# Side-chain changes in a minibinder against a Campylobacter DNA-binding protein

The target was a DNA-binding protein from Campylobacter.

Target sequence: MNNEIYFEKTLQSLERQFPKRYSLNRKETASVLGIAVSTLDIRIKEGRDVPTYQKIGSAKNSRLIFTLVSIAEYLTNARQKIC

Starting binder sequence: SSILRSLQIYKRRAKRALRENEALYAAGKAQEENPYTKTVALQIQILRNLIKQLDELIAQEEAADAEAAANQ

Predicted structure:
């Protein structure tokens, strides 16, 4: 399955899992990625191997929001990194 | 391409949701400040960012479709 079709089907799957949602929080994102929240937090701190995200709120430790598009893009690219 | 159509449909849904939340925010602002207004404001911020991401992806897909057509 080429990346474009894989992206489309992944995004559709996320829409079905999270109906009427447009973004996931940190815990939900870790679950979708199949990793521990602590693993996701380490990757965020190191600035590697995470979906793109936005910080929400007024503080530096504000909540992180991952759009379904960002997660689908990440999963599409991660599919190709099996070695 | 089917991917372009899918992105456009998703963007249309996101824009509808944005308009709905903007109306809710305006209605809530006419009352005293409350936590619900902050929740609606957060949703507006998320939807605007998502629509920006979708615009970028749509533009990329349109360019790819145009390049494919030019190589016919």
């Amino acid at each position: 399955m080429n990346n474009e079709i894989y992206f489309e089907k992944t995004l559709q799957s996320l829409e079905r899992q999270f109906p009427k949602r447009y973004s996931l929080n940190r815990k939900e994102t870790a679950s979708v990625l199949g990793i521990a929240v602590s693993t996701l937090d380490i990757r965020i701190k190191e600035g590697r191997d995470v979906p793109t995200y936005q910080k929400i709120g007024s503080a530096k430790n504000s909540r992180l929001i991952f759009t379904l598009v960002s997660i689908a893009e990440y999963l599409t690219n991660a599919r190709q990194k099996i070695c | 391409s089917s991917i372009l159509r899918s992105l456009q449909i998703y963007k249309r849904r996101a824009k509808r949701a944005l308009r709905e939340n903007e109306a809710l925010y305006a209605a809530g602002k006419a009352q005293e400040e409350n936590p619900y207004t902050k929740t609606v404001a957060l949703q507006i911020q998320i939807l605007r960012n998502l629509i920006k991401q979708l615009d970028e992806l749509i533009a990329q897909e349109e360019a790819a479709d145009a390049e494919a057509a030019a190589n016919q």

All structures and binding effects described here were computed predictions, not laboratory measurements.

## Step 1: Leu47 to Tyr

The call for Leu47 to Tyr was that predicted binding fell sharply from that of the starting design, which remained the incumbent. Leu47, in the binder's second helix, had rested against target Tyr22. The variant could not be placed reliably on the target, possibly because the larger ring did not fit.

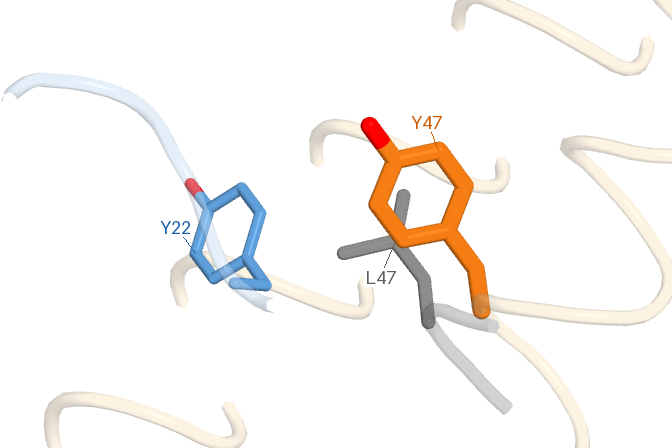
Leu47 to Tyr beside target Tyr22, with the old side chain gray, the new one orange and the target blue. Each close-up shows one of several predicted models, with close polar atoms joined by dashes; some don't hold up in repeat predictions, and the text doesn't count them.

## Step 2: Gln53 to Ile

The Gln53 to Ile mutant was expected to bind less avidly than the incumbent. From the second helix, the glutamine had hydrogen-bonded to target Thr67 and Ser70. An isoleucine side chain cannot make those bonds, which may explain why the binding arrangement became uncertain.

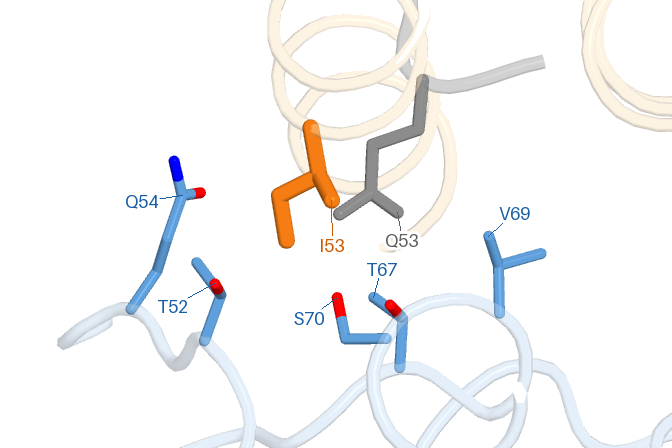
Gln53 to Ile, with target Thr52, Gln54, Thr67, Val69 and Ser70.

## Step 3: Ser6 to Glu

In the prediction, Ser6 to Glu left the binder holding the target far less tightly. This first-helix serine had lain against target Glu8 and hydrogen-bonded to it. No dependable complex emerged for the variant, but added bulk and repulsion between the glutamates were plausible causes.

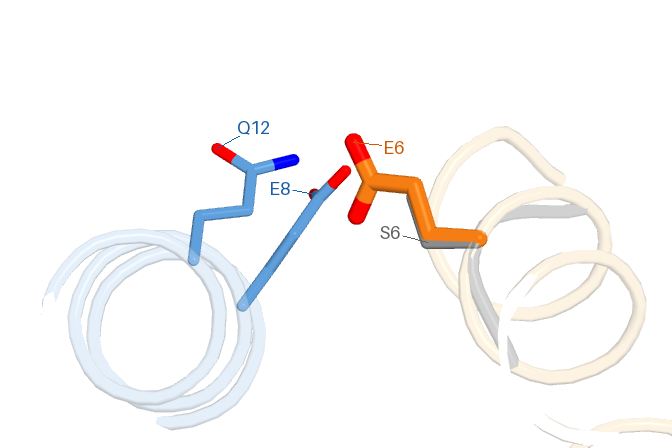
Ser6 to Glu, overlaid on the incumbent's pose, with target Glu8 and Gln12.

## Step 4: Glu61 to Gln

For Glu61 to Gln, the computed binding verdict was strongly favorable, and the variant became the incumbent. Binder Glu61, in the second helix, had held a negative charge close to target Glu4. The neutral glutamine only grazed that residue, so the gain probably came from relieving repulsion. Elsewhere, binder Ile3, Gln53 and Leu57 gained contact with target Ile5, Val69 and Phe7, respectively.

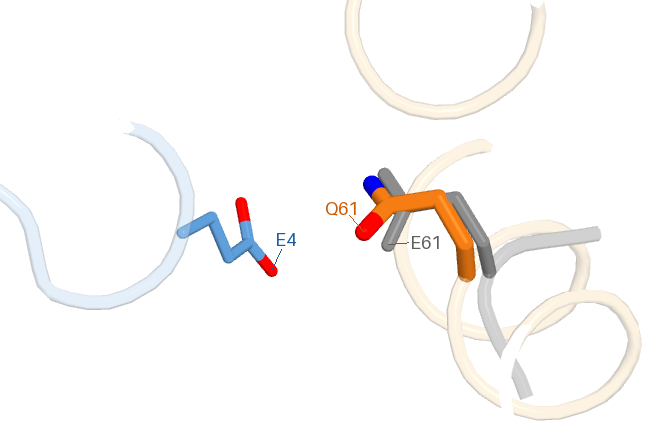
Glu61 to Gln beside target Glu4.

## Step 5: Leu54 to Phe

Leu54 to Phe made the design a worse binder, as modelled, and was dropped. The second-helix leucine had touched target Val69, while phenylalanine reached target Leu11 as well. The extra contact did not explain the decline, though a rigid ring may have fitted awkwardly.

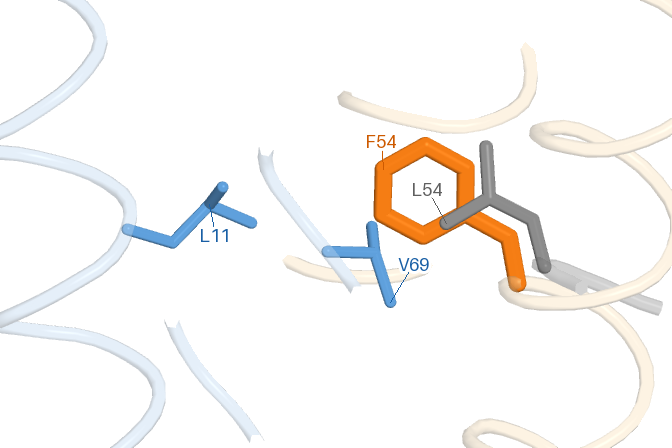
Leu54 to Phe, with target Leu11 and Val69.

## Step 6: Ser6 to Leu and Leu47 to Arg

The call for Ser6 to Leu with Leu47 to Arg was a steep drop in predicted binding, and the variant had no trustworthy placement. Leucine could not supply serine's hydrogen bond to target Glu8, and arginine put a charge where a nonpolar side chain had met target Tyr22. Either change could have been responsible, and neither was kept.

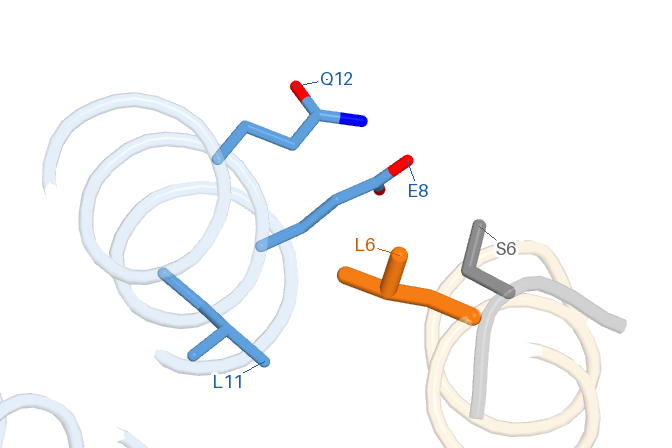
Ser6 to Leu, with target Glu8, Leu11 and Gln12.

## Step 7: Thr37 to Gly and Leu42 to Glu

The mutant combining Thr37 to Gly and Leu42 to Glu was expected to bind more avidly than the incumbent, and replaced it. In the binder's loop, Thr37 had made no lasting contact, while Gly37 brushed target Arg63. In its second helix, Glu42 preserved leucine's contact with target Ile56 and added a salt bridge to that same arginine.

Binder Tyr36 also settled against target Arg21, and binder Lys38 and Ile46 against target Ile56. Charge pairing and a more flexible loop could both have helped, but their effects were not separated.

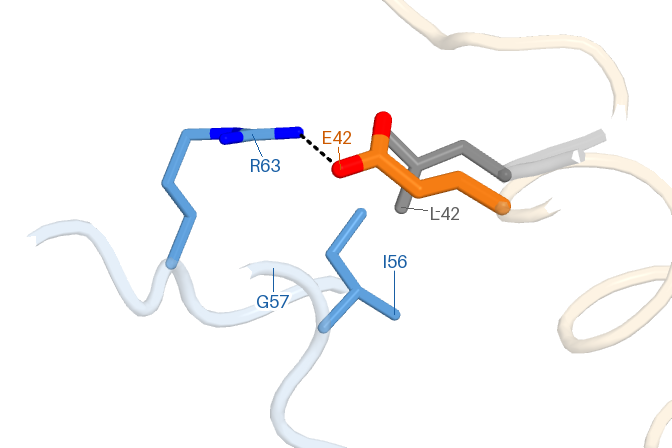
Leu42 to Glu, with target Ile56, Gly57 and Arg63.

## Step 8: Gln45 to His

Gln45 to His was predicted to leave the binder much more loosely bound, and the incumbent stood. The second-helix glutamine had only skimmed target Gln54 and Ile56. Histidine hydrogen-bonded to target Gln54, and binder Lys38 gained contact with target Ile65. These contacts did not account for the loss.

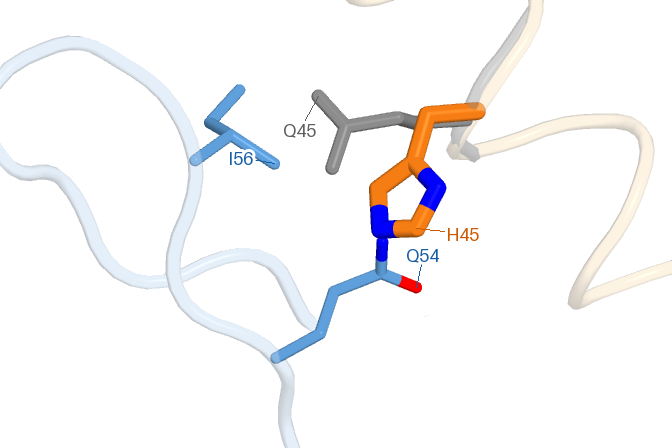
Gln45 to His, with target Gln54 and Ile56.

## Step 9: Arg13 to Leu and Tyr36 to Glu

On Arg13 to Leu with Tyr36 to Glu, the modelled binding verdict was strongly unfavorable. First-helix Arg13 had formed a salt bridge with target Glu15 and a backbone hydrogen bond with target Tyr22; leucine retained only a faint touch on the tyrosine. In the binder's loop, Glu36 stayed against target Arg21 and added a salt bridge to it. The new bridge may have been worth less than the lost bonds, although neither change was tried alone.

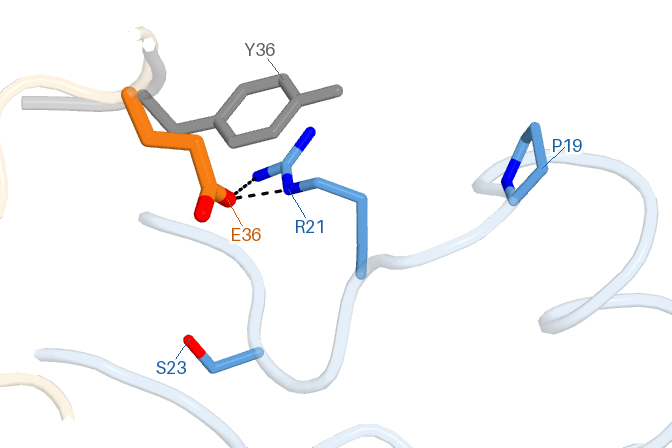
Tyr36 to Glu, with target Pro19, Arg21 and Ser23.

## Step 10: Tyr10 to Glu, Leu50 to Asn and Gln53 to Asn

Together, Tyr10 to Glu, Leu50 to Asn and Gln53 to Asn made predicted binding far worse, leaving no reliable complex. First-helix Tyr10 had covered target Leu11, Glu15 and Tyr22, and second-helix Leu50 had covered target Tyr22, Thr67 and Val69. Polar replacements probably suited this largely nonpolar patch poorly. Binder Asn53 may also have been too short to keep the hydrogen bonds to target Thr67 and Ser70.

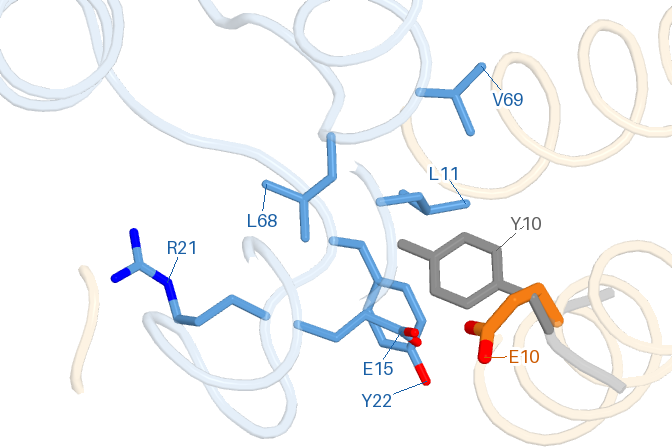
Tyr10 to Glu, overlaid on the incumbent's pose, with target residues including Leu11, Glu15, Tyr22 and Val69.

## Step 11: Ile3 to Leu

The call for Ile3 to Leu was that predicted binding rose, giving a new incumbent. Near the start of the first helix, isoleucine had touched target Glu4 and Ile5, whereas leucine lay against target Glu4, Phe7 and Glu8. Branching farther from the backbone apparently let it reach the aromatic ring. Binder Ser2 and Gln61 also gained hydrogen bonds to target Glu8 and Glu4, respectively, and binder Tyr10 met target Val69.

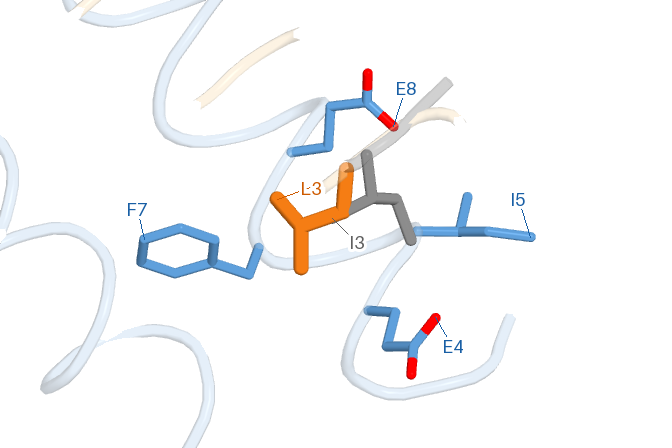
Ile3 to Leu, with target Glu4, Ile5, Phe7 and Glu8.

## Step 12: Arg13 to Trp, Ala14 to Trp and Gly37 to Tyr

The mutant carrying Arg13 to Trp, Ala14 to Trp and Gly37 to Tyr was expected to bind far less avidly than the incumbent. Binder Trp14 and Tyr37 both leaned on target Tyr22, where their small predecessors had scarcely reached the target, and Tyr37 hydrogen-bonded to the backbone of target Tyr22 and Ser23.

However, binder Trp13 made no stable contact, forfeiting the bridge to target Glu15. Binder Tyr10 lost target Tyr22 and Val69, and binder Gln45 lost a hydrogen bond to the backbone of target Lys55. The added rings may have displaced more useful interactions.

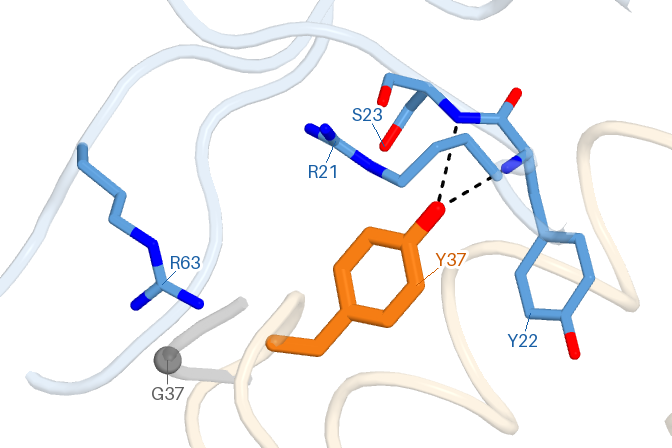
Gly37 to Tyr, with target Arg21, Tyr22, Ser23 and Arg63.

## Step 13: Leu3 to Val and Glu42 to Gln

As computed, Leu3 to Val with Glu42 to Gln left the binder gripping far less tightly. The shorter valine kept target Glu4 but lost Phe7 and Glu8. Glutamine stayed against target Ile56 without the salt bridge to target Arg63, and binder Gln45 again lost its bond to the target backbone. Both reach and charge may have mattered.

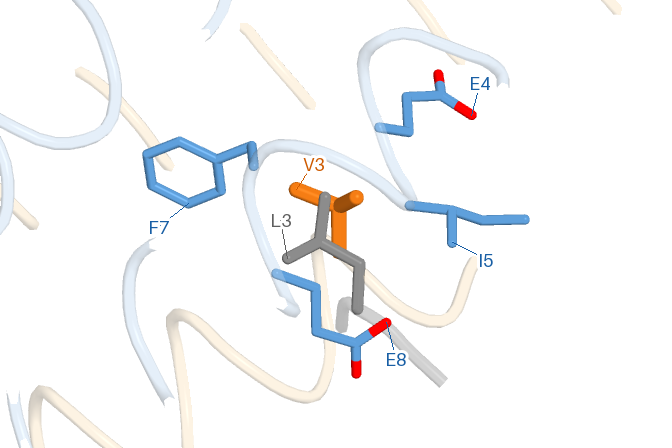
Leu3 to Val, with target Glu4, Ile5, Phe7 and Glu8.

## Step 14: Gln45 to Arg and Gln53 to Glu

For Gln45 to Arg with Gln53 to Glu, the predicted binding verdict was unfavorable. Binder Arg45 kept the bond to the backbone of target Lys55 but lost a backbone hydrogen bond with target Gln54. Binder Glu53 still bonded to target Thr67 and Ser70 but no longer touched Val69. New contacts from binder Lys38 to target Ile65 and binder Leu57 to target Glu73 evidently did not compensate, perhaps because partly burying charges is costly.

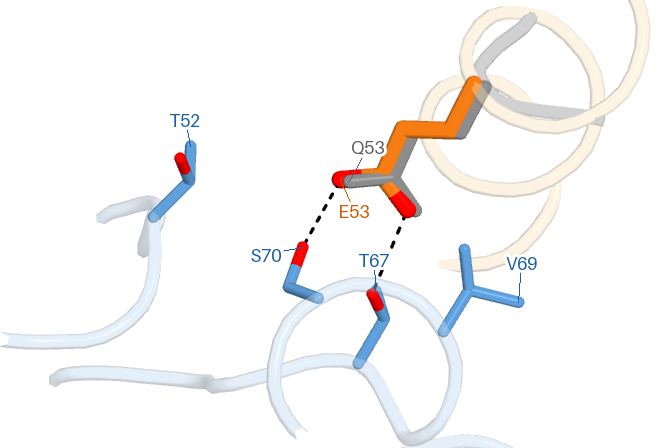
Gln53 to Glu, with target Thr52, Thr67, Val69 and Ser70.

## Step 15: Gln31 to Glu

Gln31 to Glu made little difference to modelled binding and was not carried forward. Neither side chain at this binder loop position engaged the target consistently, which fitted the result.

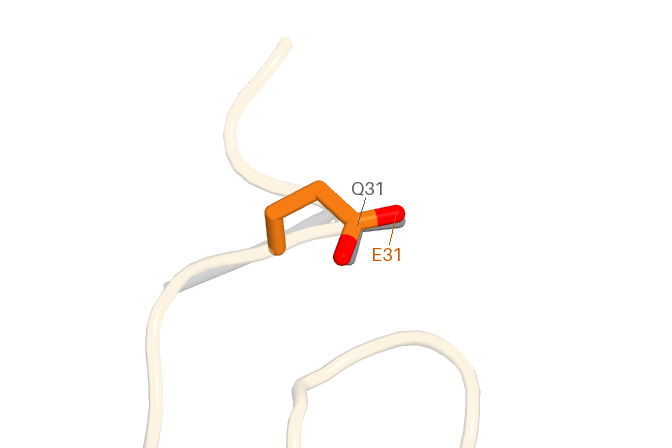
Gln31 to Glu, with no target residue near enough to draw.

## Step 16: Lys38 to Leu, Lys52 to Arg and Glu56 to Arg

The call for Lys38 to Leu, Lys52 to Arg and Glu56 to Arg was that predicted binding went up, and all three entered the incumbent. In the binder's loop, Leu38 met target Ile65, whereas lysine had met target Ile56. In its second helix, Arg56 formed a salt bridge with target Glu73 where glutamate had found no regular partner, and position 52 stayed disengaged. Nonpolar packing and charge pairing were both plausible contributors, but no change was isolated.

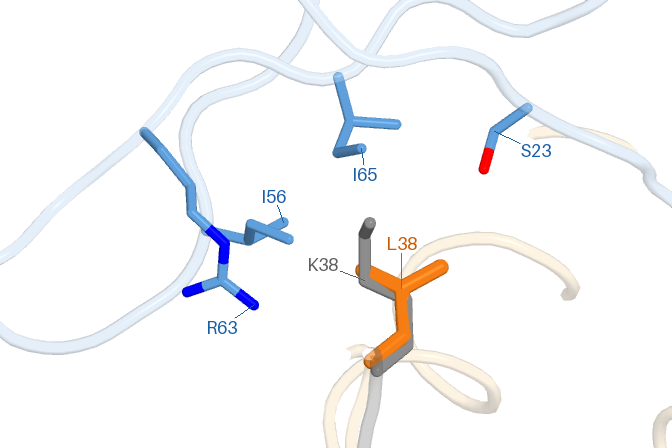
Lys38 to Leu, with target Ser23, Ile56, Arg63 and Ile65.

## Step 17: Leu50 to Ile and Leu54 to Met

Leu50 to Ile with Leu54 to Met was predicted to leave binding about as tight, so the incumbent kept its leucines. Binder Ile50 retained target Tyr22 and Thr67 but lost Val69, which binder Met54 still touched. Binder Tyr10 gained target Leu11. This patch seemed to tolerate nonpolar side chains of similar size.

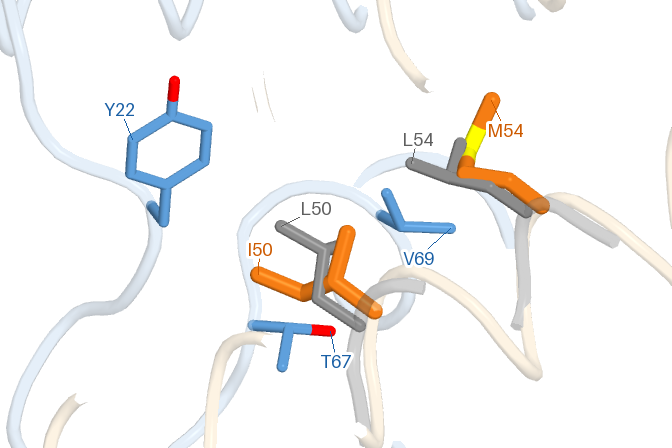
Leu50 to Ile and Leu54 to Met, with target Tyr22, Thr67 and Val69.

## Step 18: Leu38 to Phe

Leu38 to Phe left the binder less tightly bound in the prediction, and was set aside. The ring kept leucine's contact with target Ile65 and added target Arg63, while binder Gln45 gained a backbone hydrogen bond with target Gln54. The contacts offered no clear reason for the decline.

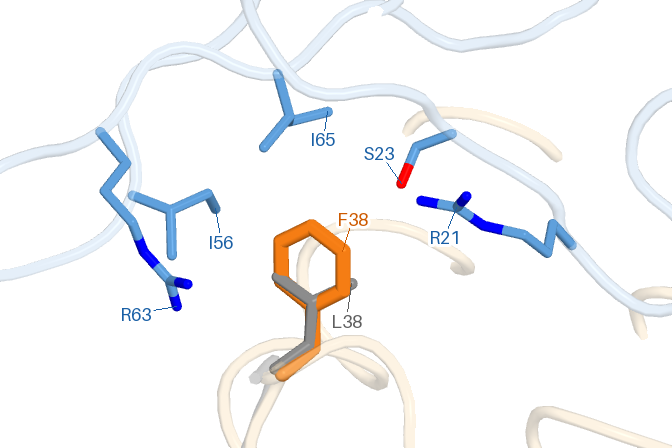
Leu38 to Phe, with target Arg21, Ser23, Ile56, Arg63 and Ile65.

## Step 19: Leu3 to Phe, Leu54 to Val and Arg56 to Lys

On Leu3 to Phe, Leu54 to Val and Arg56 to Lys, the computed binding verdict was neutral, and the incumbent stayed. Binder Phe3 met the same target residues as leucine, Val54 only brushed target Val69, and Lys56 lost the bridge to target Glu73. Binder Tyr10 gained target Leu11, but binder Ser2, Leu38 and Gln61 lost interactions with target Glu8, Ile65 and Glu4, respectively. Why these losses cost so little was unclear.

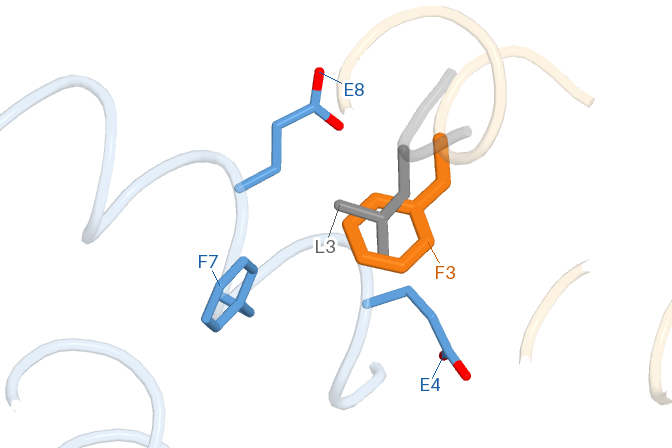
Leu3 to Phe, with target Glu4, Phe7 and Glu8.

## The resulting design

The best design overall came from step 16 and was predicted to bind far better than the start, with a confidently modelled interface. It carried Ile3 to Leu, Thr37 to Gly, Lys38 to Leu, Leu42 to Glu, Lys52 to Arg, Glu56 to Arg and Glu61 to Gln.

Final binder sequence: SSLLRSLQIYKRRAKRALRENEALYAAGKAQEENPYGLTVAEQIQILRNLIRQLDRLIAQQEAADAEAAANQ

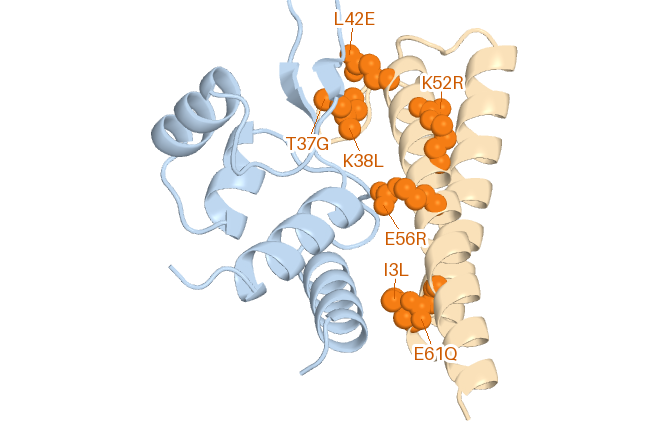
The whole final complex, with the target pale blue, the binder pale orange and side chains that differ from the start as orange spheres.

## What this target wants from a binder

The predictions favored a nonpolar center, with binder Tyr10, Leu47, Leu50 and Leu54 covering the patch around target Tyr22 and Val69. On either side, binder Leu3 and Leu57 met target Phe7, and binder Leu38 and Ile46 met target Ile65. Leucine was preferred to isoleucine at binder position 3 and to the aromatic residues tried at 38, 47 and 54, so extra bulk and extra contacts were poor guides.

They also favored respecting the target's charges. Its acidic Glu4 and Glu8 were better faced by neutral binder Gln61 and Ser6 than by glutamates. Binder Arg13, Glu42 and Arg56 paired with target Glu15, Arg63 and Glu73, respectively, although these positions were only changed alongside others, and one variant lost the last bridge at no evident cost.

Finally, the predictions favored glutamine at binder position 53, bonded to target Thr67 and Ser70, and at 45, beside the backbone of target Lys55. They disfavored isoleucine at the former and histidine at the latter, as well as combinations that made the center polar or crowded target Tyr22 with added rings.